User: The target is the sulfur carrier protein ThiS from Campylobacterales.

Target sequence: MQIFINGQAQEVSAPNIDSLIQTLGIEKRVCAVALNEQVVKKEEWGNTPLHENDRLECLQFMGGG

Starting nanobody, numbered sequentially along the chain: QVQLVESGGGLVQAGGSLRLSCTASGRIPDDYVVAWFRQAPGKERDRVSAIAWGSGGTWYHDSVKGRFTISRDNAKNTVYLQMNSLKPEDTAVYYCAAGRLEYWFIESAYAYWGQGTQVTVSS

Folding the sequences together gives this model.
């Protein structure tokens, strides 16, 4: 399915936010997320499904890792 | 308690650059986010960029990505917004705000606001 991550379209197969973040290898860089303009707390990432054309906004740092 | 003061606004020609500063009078907690918002005349206030105070993680609205850079200096209690390749549509009052990182995308959850600095980009 296609979703948008910080405005960039990406083809993903992850069923939820937690799976997506782990598949992308960014779990150490992501500080906070919002899905479709709603904040999603870290403890809810695994219970928050992803759908076609979802918009995920990530607050992340670009340091190593 | 925490007071935020913006500076660096002004008049600049399209294609020009400005650097905004936001200085806090008190200590910003490590679990806070500092964000820049802007409001053009007759429009709602929009999120521009955000930085997690403790970790330094950043976010940018699509309309400014590649042109604006947010950064922080923890020792000076200051957040910067470097604005390059400015366009007339960037004209707005720019506000610095601070709130808990947990609610970073919710404008009404930001507890501390500056009074704003005007940025005007002429064509």
């Amino acid at each position: 399915m296609q979703i948008f991550i910080n405005g960039q379209a990406q083809e993903v197969s992850a069923p939820n936010i937690d799976s997506l973040i782990q598949t992308l290898g960014i779990e150490k860089r992501v500080c906070a997320v919002a899905l479709n303009e709603q904040v999603v707390k870290k403890e809810e990432w695994g219970n928050t499904p992803l759908h076609e054309n979802d918009r995920l906004e990530c607050l992340q740092f670009m340091g190593g890792g | 308690q925490v007071q935020l003061v913006e500076s660096g606004g002004g008049l600049v020609q399209a294609g020009g650059s400005l650097r905004l500063s936001c200085t806090a009078s008190g200590r910003i907690p490590d679990d806070y986010v500092v964000a820049w918002f802007r409001q053009a005349p007759g429009k709602e206030r929009d999120r521009v960029s955000a930085i997690a105070w403790g970790s330094g993680g950043t976010w940018y609205h699509d309309s400014v990505k590649g042109r604006f850079t947010i950064s922080r200096d923890n020792a000076k209690n200051t957040v910067y917004l470097q604005m390059n390749s400015l366009k007339p549509e960037d004209t707005a009052v720019y506000y610095c705000a601070a709130g808990r990182l947990e609610y970073w995308f919710i404008e009404s959850a930001y507890a501390y606001w500056g009074q704003g600095t005007q940025v005007t980009v002429s064509s």

Model: All structures and binding effects discussed here are inferred by computation, not measured.

User: What does A52T do? The binder's A52, in CDR2, only grazes the target's C31 and L59.

Model: It ranks about the same, so the starting design remains the current lead. Threonine packs against both residues, but the closer fit brings no predicted gain.

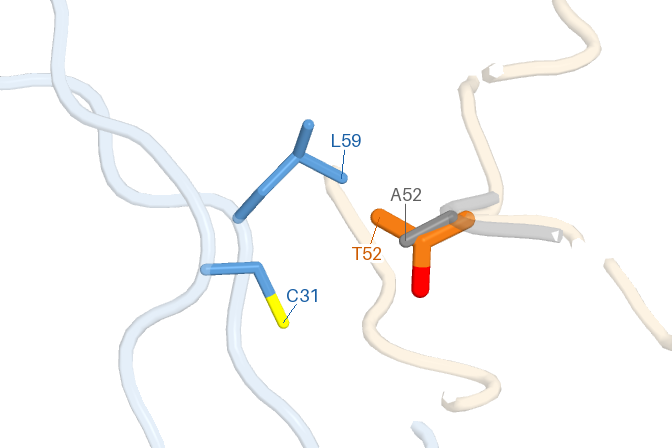
A52T beside the target's C31 and L59, with the old side chain gray, the new one orange and target residues blue. Each close-up shows one of several predicted models, with close polar atoms joined by dashes; only those that persist from model to model count as bonds in the text.

User: In CDR3, F105 rests against the target's A34, E37 and E57. How does F105L fare?

Model: It ranks far worse, and no reliable binding pose emerges. Leucine is still hydrophobic, but probably cannot cover this patch as a flat ring does.

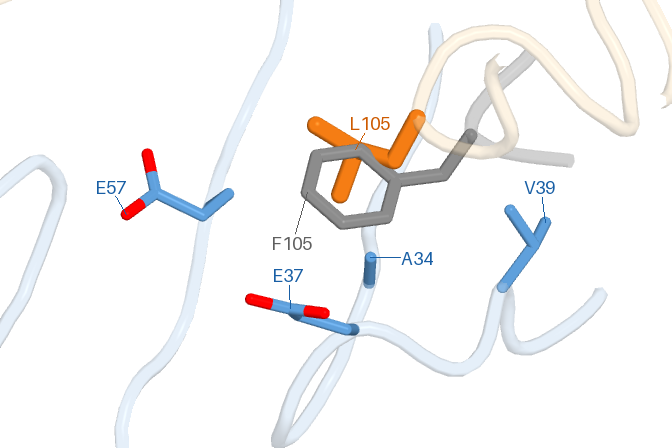
F105L with the target's A34, E37, V39 and E57.

User: And V33F? The binder's V33, in CDR1, brushes the target's L59.

Model: This change is computed to be strongly unfavorable, leaving the complex without a dependable pose. A bulky ring may crowd the binder's neighboring loops.

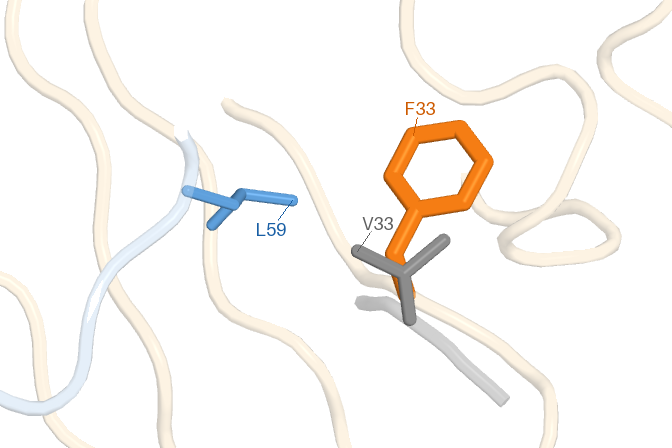
V33F near the target's L59.

User: What about F105W, where phenylalanine meets the target's A34, E37 and E57?

Model: That variant ranks better and becomes the current lead. Tryptophan keeps all three contacts and adds a hydrogen bond to E37, although the binder's S55 stops packing on the target's F61. A broader ring with a polar NH plausibly suits a patch that mixes alanine with acidic side chains.

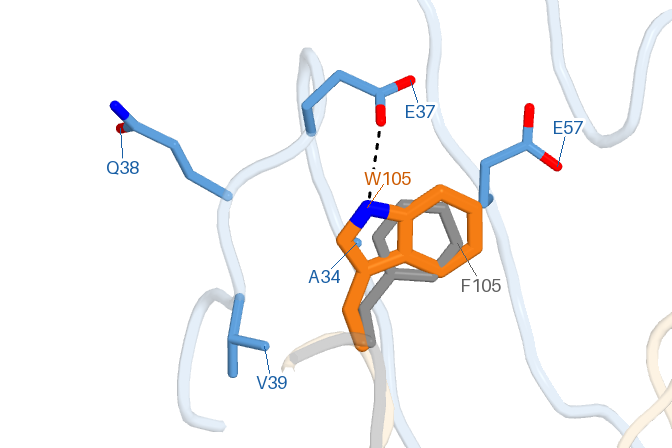
F105W among the target's A34, E37, V39 and E57.

User: How does W105Y compare, given that W105 covers those three target residues and hydrogen-bonds to E37?

Model: The two rank about level, and tryptophan stays. Tyrosine packs on the same residues without the hydrogen bond, so that bond seems dispensable. A large aromatic with a polar group may be what counts.

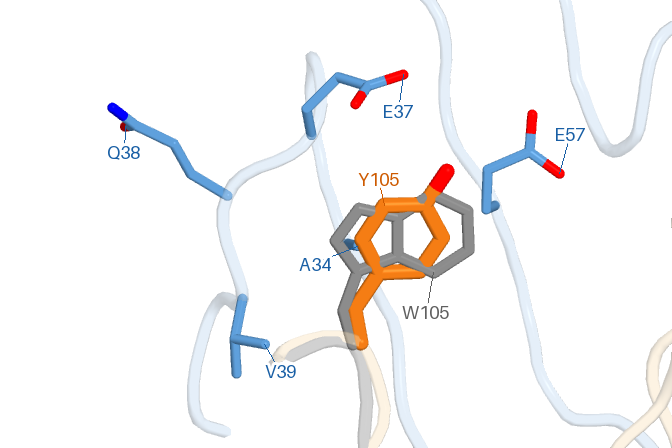
W105Y with the target's A34, E37 and E57.

User: In CDR2, S55 now lightly touches the target's C31 and F61. What happens with S55H?

Model: The change is computed to be favorable and joins F105W in the current lead. Histidine hydrogen-bonds to the backbone of the target's K28 and packs on R29 and C31. The binder's T58 also gains a hydrogen bond to the target's Q60 backbone, and its L101 picks up the target's C31 as A52 lets go. The polar ring likely reaches a target loop that serine is too short to engage.

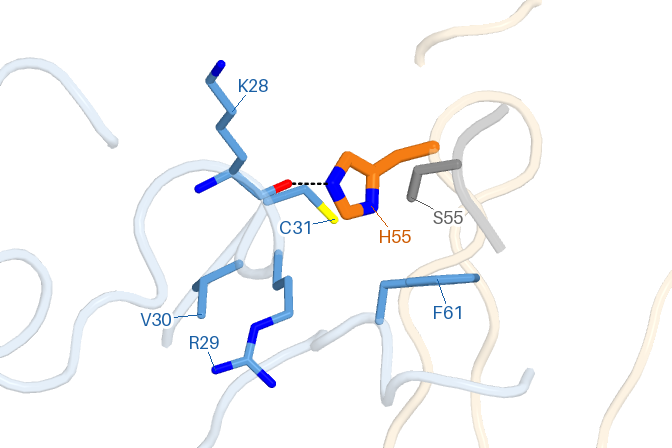
S55H beside the target's K28, R29, C31 and F61.

User: W104, in CDR3, lies against the target's A32, V33, E57, C58 and L59, and hydrogen-bonds to the V33 backbone. What does W104I do?

Model: It ranks far worse, with no trustworthy pose. Isoleucine has neither the breadth to span these two target strands nor a side-chain hydrogen-bond donor.

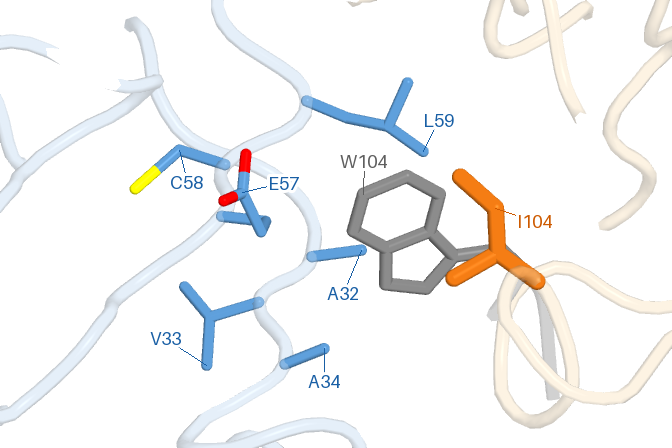
W104I laid onto the earlier design's pose, with the target's A32, V33, E57, C58 and L59.

User: And A50G, where the binder's alanine just reaches the target's L59?

Model: Removing that methyl group is computed to be highly unfavorable, and the pose becomes uncertain. So faint a contact hardly explains this. Glycine may loosen the strand that supports CDR2.

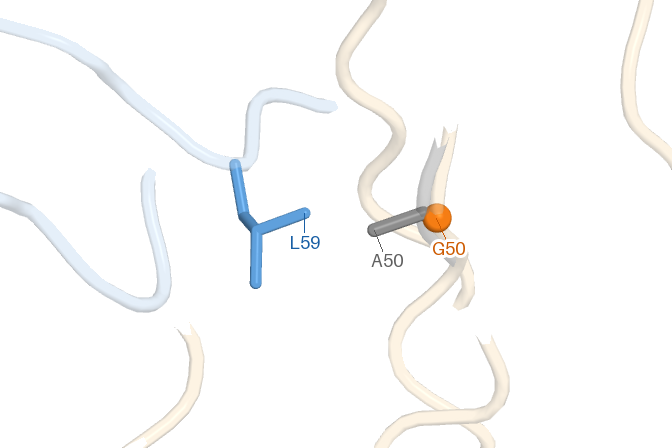
A50G laid onto the earlier design's pose, near the target's L59.

User: The binder's G57 skims the target's L59, Q60 and F61. How does G57N rank?

Model: About the same, so the current lead keeps glycine. Asparagine hydrogen-bonds to the backbones of the target's R29 and L59 and packs on C31, L59 and Q60, while the binder's T58 gains contact with the target's M62. However, the binder's H55 loses its K28 bond and R29 packing, and T58 loses a bond to the Q60 backbone. Gains and losses appear to cancel.

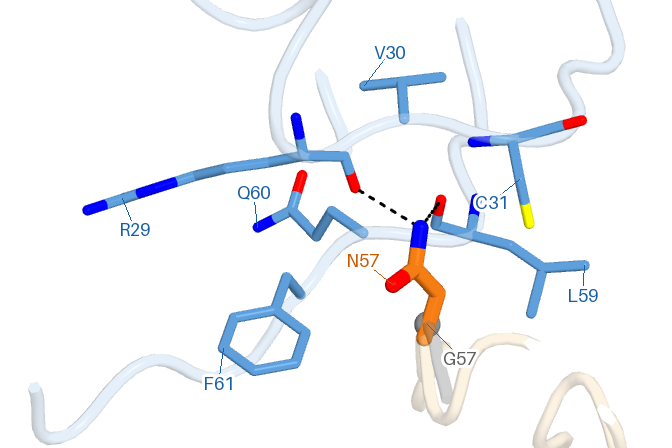
G57N with the target's R29, C31, L59 and Q60.

User: What about H55G? The histidine bonds to the target's K28 backbone and leans on R29 and C31.

Model: This variant ranks worse. Glycine makes only a glancing contact with the target's F61, and the target's C31 trades the binder's L101 for A52. Without a side chain, the position presumably cannot hold the K28 loop.

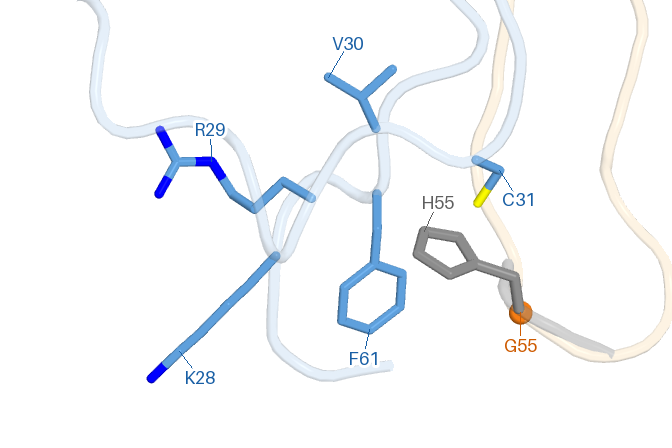
H55G beside the target's K28, R29, C31 and F61.

User: How does W104M fare, in place of the tryptophan that spans the target's A32, V33 and E57 to L59?

Model: It is computed to be very unfavorable, and no convincing pose is found. Methionine is long and hydrophobic, but a flexible chain seems a poor substitute for a rigid ring that can donate a hydrogen bond.

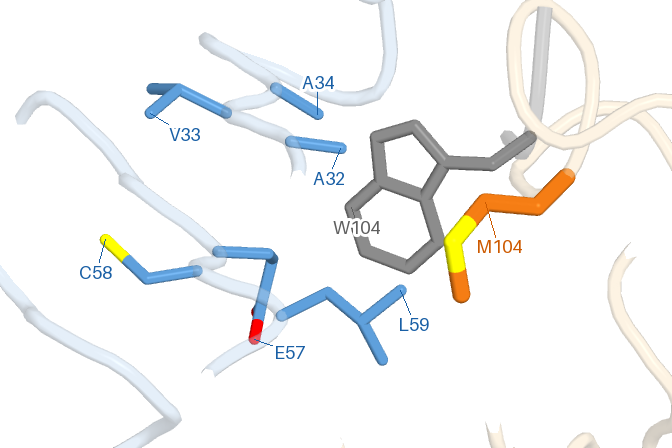
W104M with the target's A32, V33, E57, C58 and L59.

User: And W105R, where tryptophan packs on the target's A34, E37 and E57 and bonds to E37?

Model: Arginine ranks far worse. It forms a salt bridge with E37 and packs on A34, V39 and E57, but its neighbors suffer. The binder's Y103 no longer packs on the target's K41, and W104 loses both its packing and its hydrogen bond with the target's V33. The ring at 105 probably helps seat CDR3 in a way that charge pairing cannot replace.

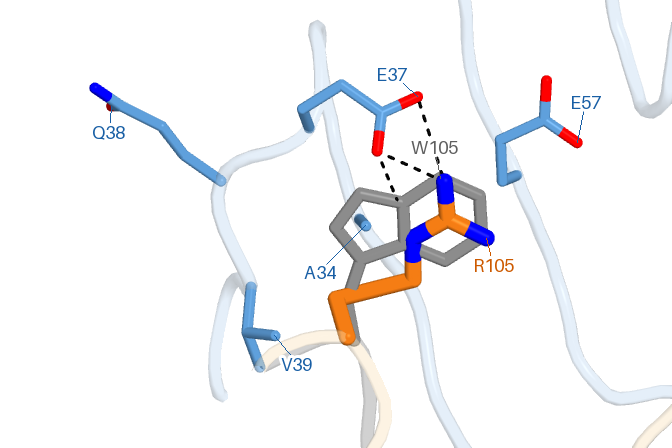
W105R among the target's A34, E37, V39 and E57.

User: What does H55T do at the position that meets the target's K28, R29 and C31?

Model: The change is computed to be unfavorable. Threonine packs on the target's C31 and F61 but misses K28 and R29. The binder's T58 loses a bond to the target's Q60 backbone, and A52 again replaces L101 against C31. Like serine and glycine, threonine looks too short.

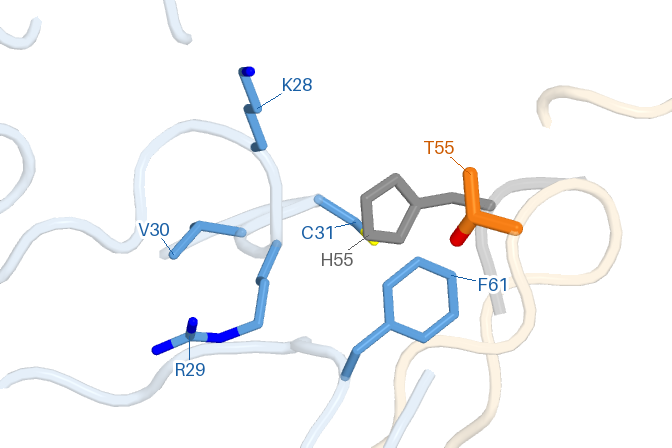
H55T with the target's K28, R29, C31 and F61.

User: In CDR3, L101 sits against the target's C31 and A32. What about L101R?

Model: It ranks better and is carried into the current lead alongside S55H and F105W. Arginine keeps only the C31 contact, and the binder's W59 stops packing on the target's L59. The contacts do not explain the gain, though a charged tip may suit a partly exposed site.

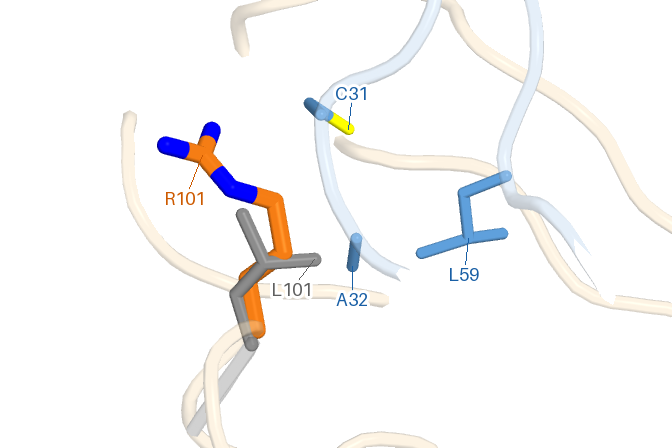
L101R beside the target's C31, A32 and L59.

User: How does R101I compare, with arginine packing on the target's C31 alone?

Model: Isoleucine ranks worse, even though it packs on the target's C31, A32 and L59. Both branched hydrophobic residues trail arginine, suggesting that extra nonpolar contact is not what this position needs.

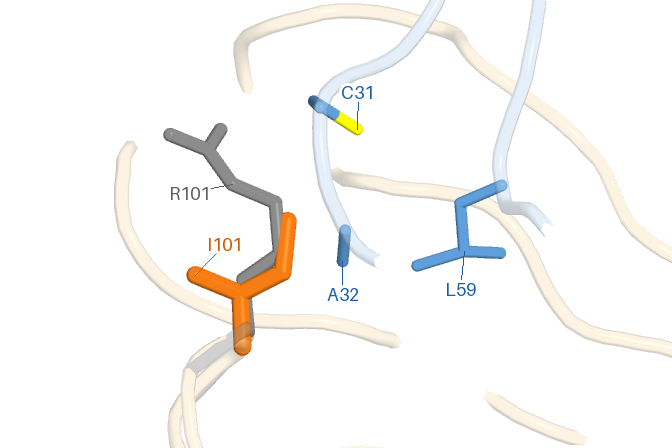
R101I with the target's C31, A32 and L59.

User: And W104F? The tryptophan bridges the target's two strands and bonds to its V33 backbone.

Model: Phenylalanine ranks far worse and yields no reliable pose. Aromatic character alone appears insufficient. The site likely needs tryptophan's size, its NH or both, and these variants do not separate the two.

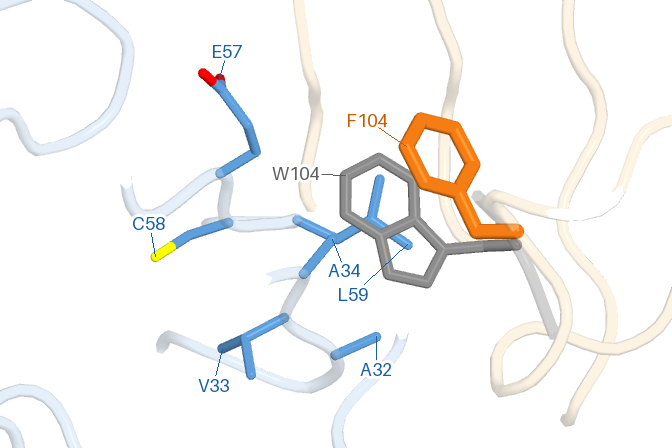
W104F laid onto the earlier design's pose, with the target's A32, V33, E57, C58 and L59.

User: The binder's E102 makes only slight contact with the target's V39 and K41 in the current lead. What does E102I do?

Model: It is computed to be strongly unfavorable, with the pose left in doubt. E102 forms a salt bridge with K41 in the starting design, so its negative charge may still matter at a distance.

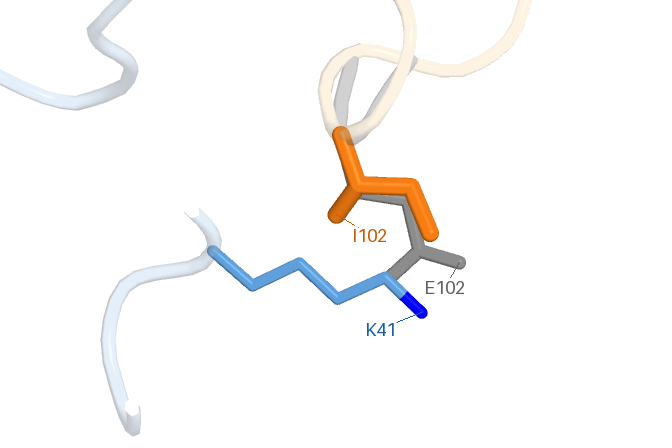
E102I laid onto the earlier design's pose, near the target's K41.

User: What about E102N, at that same light contact with the target's V39 and K41?

Model: This too ranks far worse and lacks a dependable pose. Polarity alone does not seem enough. Glutamate's charge or length may be needed, whether to face K41 or to shape CDR3.

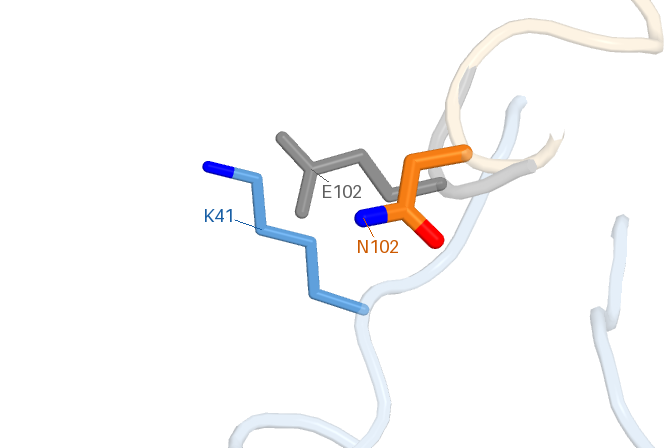
E102N near the target's K41.

User: In CDR2, I51 grazes the target's L59. How does I51G fare?

Model: The change is computed to be very unfavorable, and glycine makes no consistent contact with the target. Isoleucine here usually packs into a nanobody's core, so the loss may reflect weaker support for CDR2.

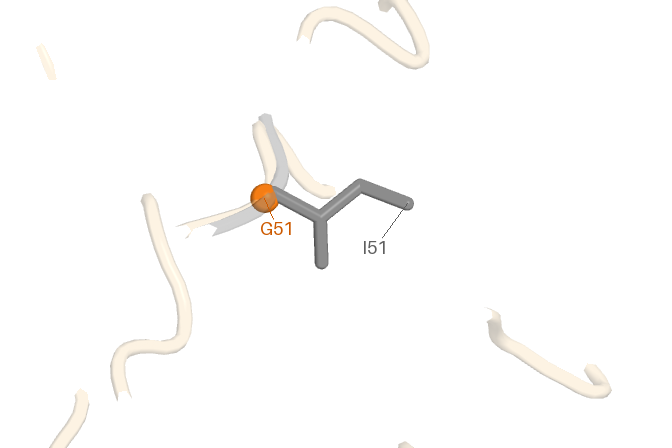
I51G, with no target residue close enough to be drawn.

User: Which design is best overall?

Model: The one carrying S55H, L101R and F105W. It ranks far better than the start, and its interface is predicted with confidence.

Final sequence: QVQLVESGGGLVQAGGSLRLSCTASGRIPDDYVVAWFRQAPGKERDRVSAIAWGHGGTWYHDSVKGRFTISRDNAKNTVYLQMNSLKPEDTAVYYCAAGRREYWWIESAYAYWGQGTQVTVSS

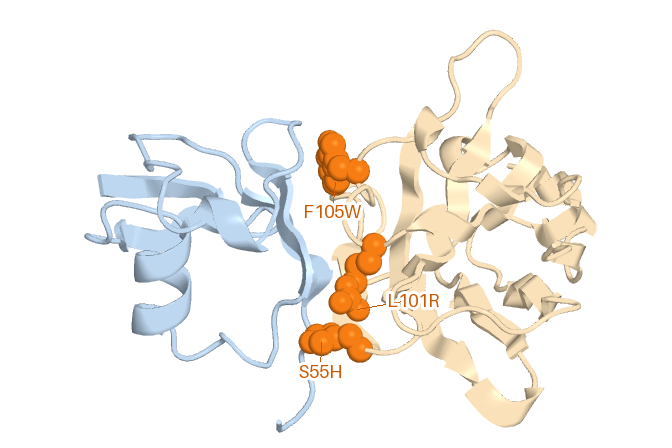
The final complex, with the target pale blue, the binder pale orange and the side chains that differ from the start as orange spheres.

User: What does this target want from a binder?

Model: The predictions favor two large aromatics on its strands. The binder's W104 covers the target's A32, V33 and E57 to L59, and none of the replacements tried is tolerated. Position 105 needs tryptophan or tyrosine against the target's A34, E37 and E57. Toward the target's K28 to C31, the predictions prefer histidine at binder position 55 and arginine at 101, and they favor keeping E102 near the target's K41.

Other modelled contacts, not tested by any change, complete the interface. The binder's T58 and K65 bond to the backbones of the target's Q60 and N6, respectively. Its W59 bonds to the target's E57 and Y103 to K41, while D62 pairs with the target's R55 and I106 packs on V39.

The predictions argue against leucine or arginine at binder position 105, short side chains at 55, branched hydrophobics at 101, phenylalanine at 33 and glycine at 50 or 51. Added contacts alone, as with A52T and G57N, bring no predicted benefit.